Student: The target is a fungal-type protein kinase domain-containing protein from Agaricomycetes incertae sedis, possibly just one domain of it.

Target sequence: MHPPLTPNAIYAALYWRTDGKYHWALIVTDSSVSGKKLHATNLEDPTTWRYASDDFDVSAEWKPLVILAQIGVASEGTSSVDDILRMIPMATPACDSPHPFTCRIWFREAVRVLIAQGMVTCRSVDALEKELTLLADDNGNSVALGRPWKLHSDVDSVS

Starting minibinder, 92 residues: MTIKDLRKKFKKLKKVMERLLKKFLGESKKEIKRILKQNKKIFELAIKEVEEKGIDEKEFLETYKERAVKNLGYQFQHEDFIKELEKEFKKI

Backbone model:
């Protein structure tokens, strides 16, 4: 029942959490349904953040995805993006100090890296984060009730 | 079963969630409070659908319990916690 994804694209993915926050990830597609989920996670150990690159298939996604929002282009494919993003340190960048390191903070730095690579066009990471949060807020309670995620192809903060 | 009864059941589910989050996951008081607040918000939104659509209250409770366990499982992925949560929710 979901619209097809654009291949070789970069999507912001926000997942619902029971504590009222979102889990932030990037999905880099290699087809209309599949790709790689790239994120920082502490799921295995709450005291330790690590980079994760997981196979993603939207039809098989069991975690409570709230939105997929297209933010960029991955012309060189999923492996190229993975190679770039795995180099991001698991630590809060200076420009995000003094916020503790989280998946959201990682996501912010990932976007900056992708902007530098020409894969995302965005003048304000703060504006993008705010827009994505508002889009997710519009659907998150519905997803917690078992309803489907939403696709956003026209994110204002990217060009 | 009435909406009032559903709210009584939710208070019992909330106590189970609080106890098990503490026991198995060592969650701080602050984080447990956030989780319980979020679950109450979702419960109250769902209950409006019972009122508006005439959903059977017993059926709603069972669906809500299953959804709540799944939502907590997504976040924590702790086998013993989820198994015990299911067991205790079944009693309610």
């Amino acid at each position: 029942m979901h619209p097809p994804l654009t291949p070789n694209a970069i999507y912001a993915a926000l997942y619902w959490r029971t504590d009222g926050k979102y889990h932030w990830a990037l999905i880099v597609t290699d087809s209309s349904v599949s790709g790689k989920k790239l994120h920082a996670t502490n799921l295995e150990d709450p005291t330790t953040w690590r980079y994760a690159s997981d196979d993603f298939d939207v039809s098989a996604e069991w975690k409570p995805l709230v939105i997929l929002a297209q933010i960029g282009v991955a012309s060189e494919g999923t492996s190229s993006v993975d190679d770039i993003l795995r180099m991001i340190p698991m630590a809060t960048p200076a420009c995000d100090s003094p916020h503790p390191f989280t998946c959201r903070i990682w996501f912010r730095e990932a976007v900056r890296v992708l902007i530098a690579q020409g894969m995302v066009t965005c003048r304000s990471v703060d504006a993008l984060e705010k827009e994505l949060t508002l889009l997710a807020d519009d659907n998150g309670n519905s997803v917690a009730l078992g309803r489907p995620w939403k696709l956003h192809s026209d994110v204002d903060s990217v060009s | 079963m009435t909406i009032k009864d559903l709210r009584k059941k939710f208070k019992k589910l909330k106590k189970v969630m609080e106890r098990l989050l503490k026991k198995f996951l060592g969650e701080s008081k602050k984080e447990i409070k956030r989780i319980l607040k979020q679950n109450k918000k979702i419960f109250e939104l769902a209950i409006k659908e019972v009122e508006e659509k005439g959903i059977d209250e017993k059926e709603f409770l069972e669906t809500y319990k299953e959804r709540a366990v799944k939502n907590l499982g997504y976040q924590f992925q702790h086998e013993d916690f989820i198994k015990e949560l299911e067991k205790e929710f079944k009693k309610i």

What is the site like?

Tutor: It takes in the target's strand-and-loop segment from W16 to K21, a helical stretch from N141 to L145 followed by G146 and R147, and loop residues L43 and W62 to P64. The binder faces it with its second and third helices. Every structure and effect here is predicted, with no binding measurements involved.

Student: Should I expect I42→V to leave binding intact, or change it?

Tutor: Change it for the better, by prediction. On the binder's second helix, isoleucine rests against target N141, A144 and L145. Valine keeps these and adds target W16, while binder Q38 gains a hydrogen bond to the backbone of target R17. The smaller side chain may let the helix settle closer. This candidate becomes the incumbent, the design to beat.

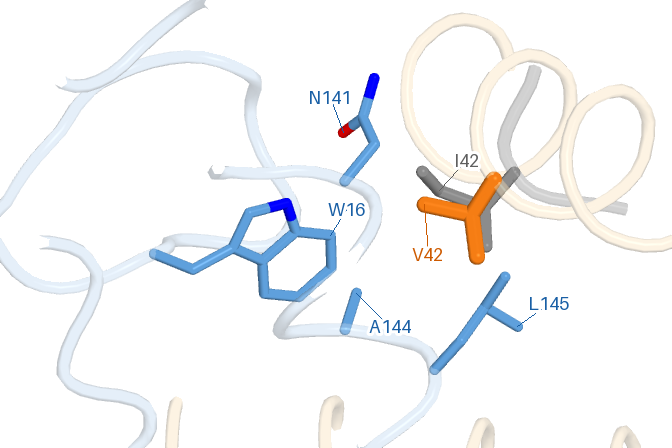
I42→V beside target W16, N141, A144 and L145, with the old side chain gray, the new one orange and target residues blue. Each close-up shows one of several predicted models, with close polar atoms joined by dashes; the text follows the consensus of the predictions, so the two can differ.

Student: Would the binder bind better or worse after N71→D?

Tutor: Far worse, the prediction says. Asparagine, on the third helix, touches target W16 and hydrogen-bonds to the backbone of target A144. With aspartate, no reliable bound arrangement emerges. Its side chain cannot donate a hydrogen bond, which may be what that backbone needs.

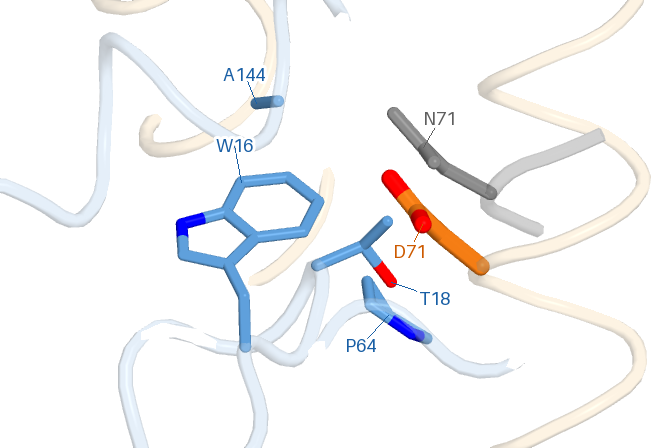
N71→D with target W16, T18, P64 and A144.

Student: Would you expect Y74→T to destabilise the complex?

Tutor: Yes, severe destabilisation is predicted. This third-helix tyrosine lies against target W62 and P64 and hydrogen-bonds to the W62 backbone. The candidate cannot be placed with confidence, and threonine is probably too short to reach that loop.

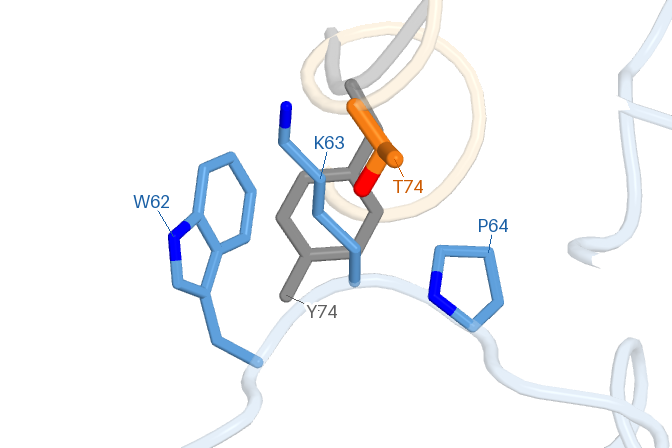
Y74→T with target W62, K63 and P64.

Student: Is the V42→E candidate predicted to be the better binder?

Tutor: No, predicted far worse. Valine nestles among target W16, N141, A144 and L145, whereas glutamate leaves the docking uncertain. Burying a charge in this largely nonpolar patch is probably costly.

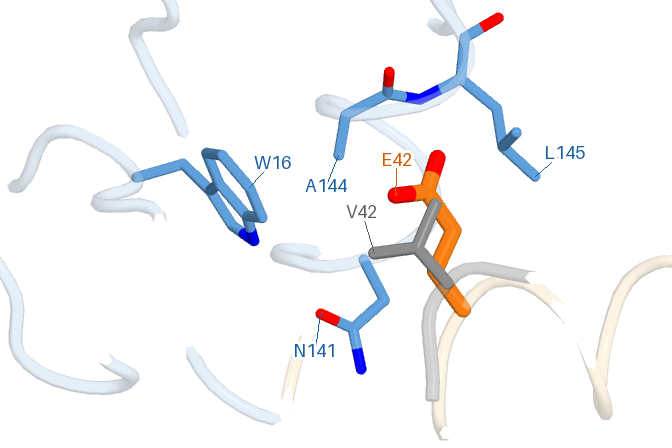
V42→E laid onto the earlier design's pose, with target W16, N141, A144 and L145.

Student: In the model, does N39→R tighten or loosen the complex?

Tutor: It loosens the modelled complex. The second-helix asparagine hydrogen-bonds to target T18, while arginine only grazes target W16, T18 and A144. Binder Q38 and N71 also lose their bonds to the target backbone, suggesting that the long side chain disturbs its neighbours.

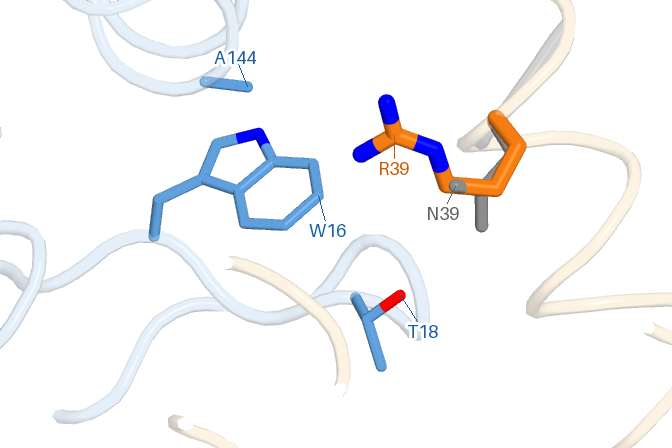
N39→R with target W16, T18 and A144.

Student: Should I expect R34→L to change binding?

Tutor: It should leave predicted binding about the same. Arginine, on the second helix, sits near target K21, another positive charge. Leucine removes that pairing and leans on target D19, to no evident advantage, so the incumbent stays.

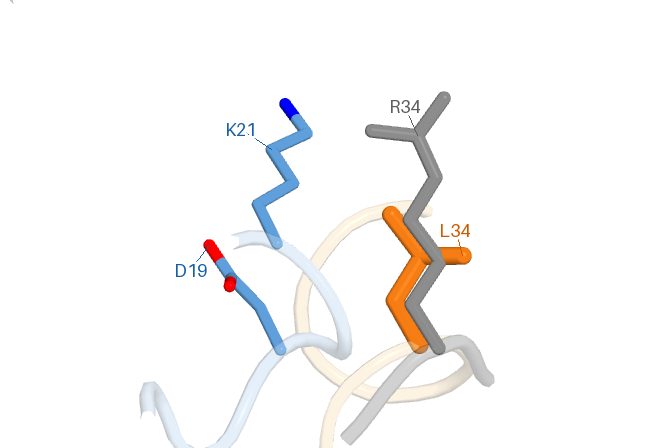
R34→L with target D19 and K21.

Student: Would binding be better or worse after R34→Q?

Tutor: Neither, it is expected to be similar. Glutamine also removes the charge near target K21 and just brushes target T18 and D19. Binder E31 no longer sits near the like-charged D19 either. These repulsions seem to cost little, and the binder keeps R34.

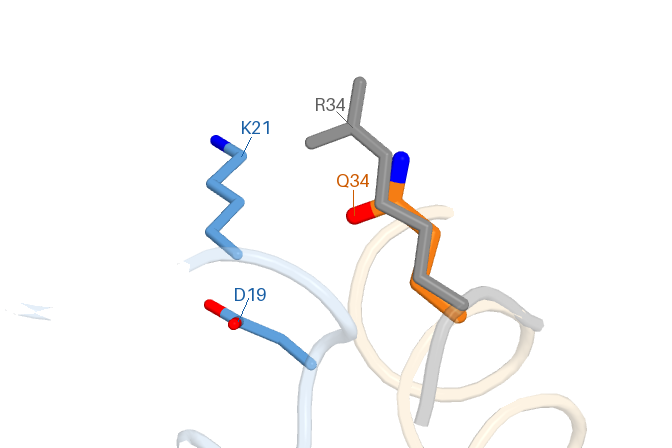
R34→Q with target D19 and K21.

Student: Would you expect R67→H to destabilise the complex?

Tutor: Yes, greatly, in the prediction. Arginine reaches from the third helix to target A144 and L145, and with histidine there is no trustworthy placement. A short, rigid ring may be unable to cover the end of that target helix.

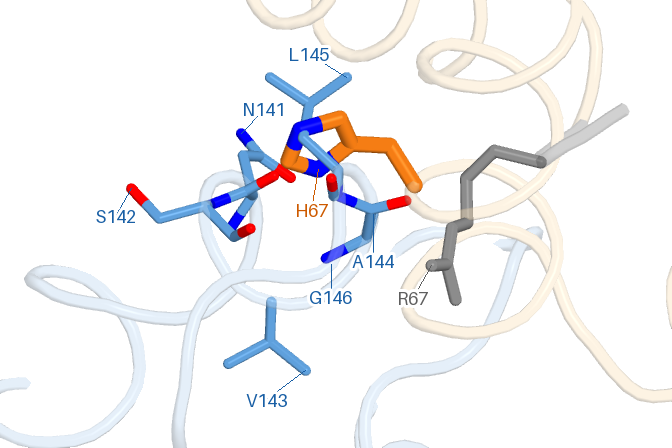
R67→H laid onto the earlier design's pose, with target N141 through G146.

Student: Is Q38→L predicted to give the better binder?

Tutor: No, predicted much worse. The second-helix glutamine fits against target W16, T18 and G20 and bonds to the backbone of target R17. Leucine yields no dependable complex, perhaps because it lacks the amide for that bond.

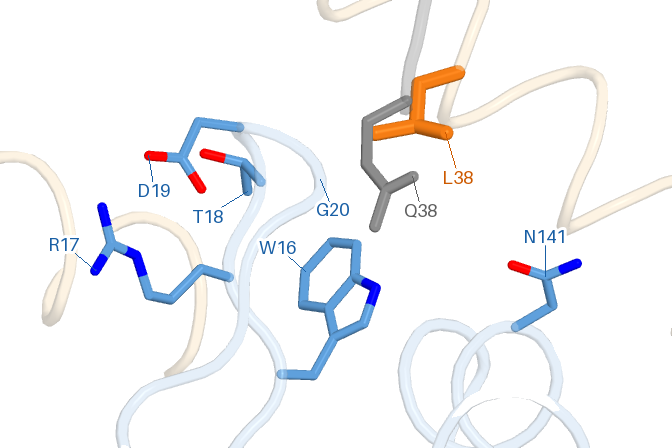
Q38→L with target W16 through G20 and N141.

Student: Does L45→F tighten or loosen the modelled complex?

Tutor: It tightens it in the model. Leucine, on the second helix, contacts target N141 and L145, and phenylalanine extends this to target S142. Binder K53 also ceases to sit near the like-charged target R147. The broader ring plausibly covers the target helix better, and the replacement is carried forward.

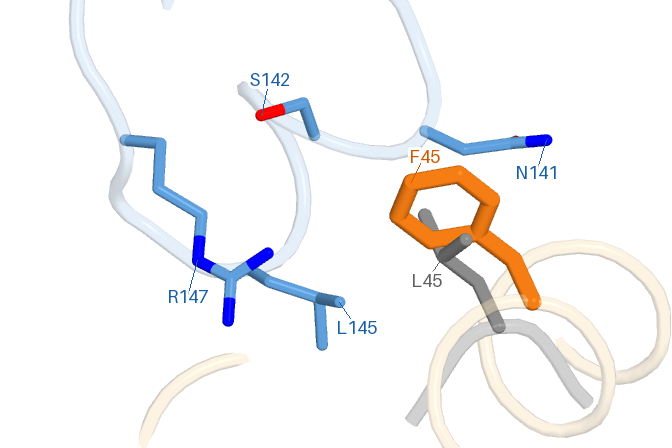
L45→F with target N141, S142, L145 and R147.

Student: Should I expect Q38→I to leave binding intact, or change it?

Tutor: Change it, with a large predicted loss. Isoleucine still meets target W16, T18 and G20, but the bond to the R17 backbone disappears. Binder R34 gains contact with target D19, yet binder V42 and F45 lose target N141 and S142 respectively, and binder Q75 loses its bond to the target T18 backbone. As with leucine, nonpolar bulk seems a poor substitute for the amide.

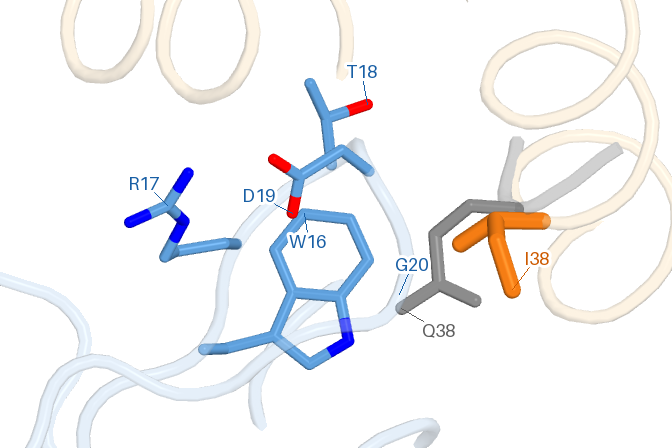
Q38→I with target W16 through G20.

Student: With F45 now in the binder, would binding be better or worse after V42→E?

Tutor: Far worse again, as computed. Valine's contacts with target W16, N141, A144 and L145 give way to an unresolved binding mode. The nearby ring apparently does not make a charge tolerable here.

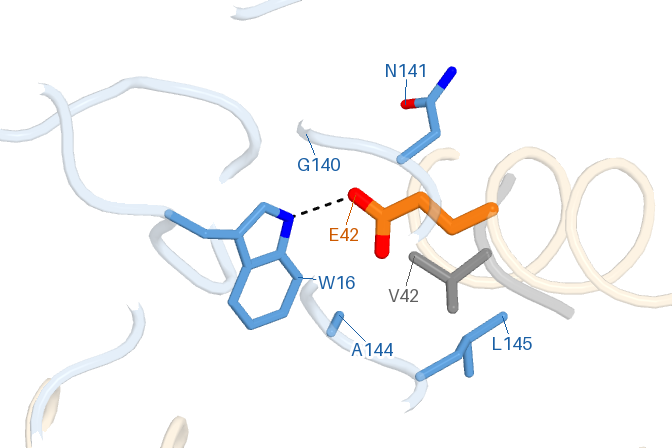
V42→E with target W16, G140, N141, A144 and L145.

Student: Would you expect L72→F to destabilise the complex?

Tutor: No, the complex is predicted to be stabilised, and this candidate becomes the incumbent. Both side chains meet target T18 from the third helix, so the contacts do not explain the gain. The ring may fill the space more snugly.

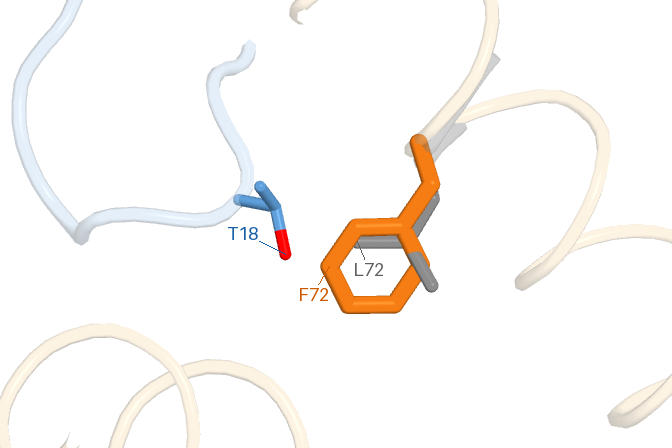
L72→F with target T18.

Student: Is the F76→Y candidate predicted to be the better binder?

Tutor: No, predicted comparable. The third-helix phenylalanine rests on target T18, which tyrosine hardly reaches. Binder N39 loses its hydrogen bond to that threonine and binder Q75 its packing there. Why these losses cost so little is unclear. The incumbent stands.

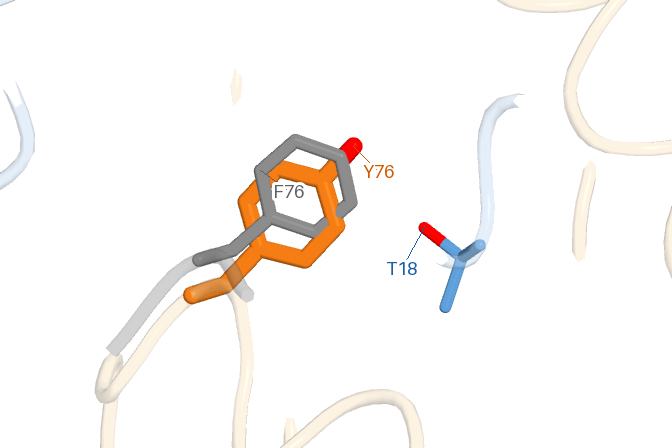
F76→Y with target T18.

Student: In the model, does Q75→N tighten or loosen the complex?

Tutor: Neither; modelled binding is about the same. At this third-helix position, the shorter amide still touches target T18 and bonds to its backbone, which may be what matters. The hydrogen bond to target D19 goes, as does binder I35's contact with target T18. Glutamine is retained.

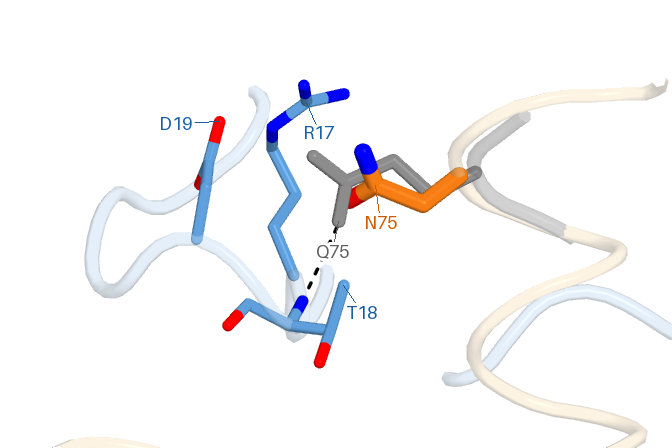
Q75→N with target R17, T18 and D19.

Student: Should I expect A46→I to leave binding intact, or change it?

Tutor: Change it for the worse, by prediction. Alanine and isoleucine both touch target L145 from the second helix, so the contacts alone give no reason. The branched side chain may crowd the interface.

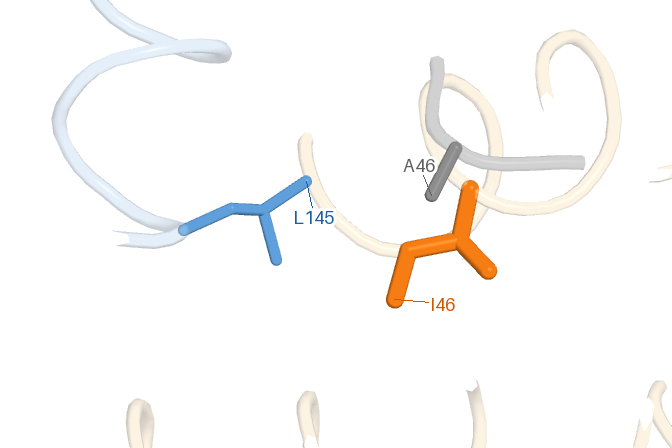
A46→I with target L145.

Student: Would the binder bind better or worse after A46→G?

Tutor: Better, in the prediction. Glycine all but gives up alanine's contact with target L145, but binder F60 now meets that leucine, and binder Y74 adds target K63. Glycine usually costs a helix some stability, so the freed space may allow a fit that outweighs this. The replacement is kept.

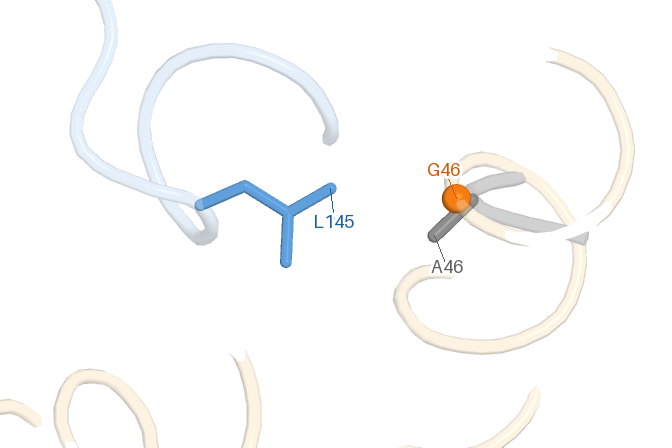
A46→G with target L145.

Student: Which candidate comes out best overall?

Tutor: The one carrying I42→V, L45→F, A46→G and L72→F. It is predicted to bind far better than the start, with a confidently modelled interface.

Final sequence: MTIKDLRKKFKKLKKVMERLLKKFLGESKKEIKRILKQNKKVFEFGIKEVEEKGIDEKEFLETYKERAVKNFGYQFQHEDFIKELEKEFKKI

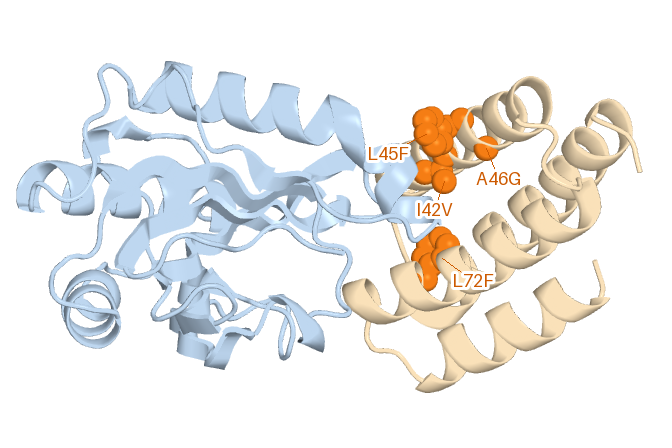
The whole final complex, with the target pale blue, the binder pale orange and side chains that differ from the start as orange spheres.

Student: So what does this target want from a binder?

Tutor: Against the target helix around L145, the predictions favor a compact nonpolar residue at binder position 42, an aromatic ring at 45, minimal bulk at 46 and arginine's reach at 67. They favor amides that bond to the target backbone, at binder Q38 and N71 and at 75, where either length serves. Beside target T18 they favor binder N39 and F72, and against the target's W62 loop, binder Y74.

Binder positions 34 and 76 tolerate the replacements tried. The predictions argue against negative charge at 42 or 71, nonpolar replacements at 38, added bulk at 39 or 46, and shorter side chains at 67 or 74.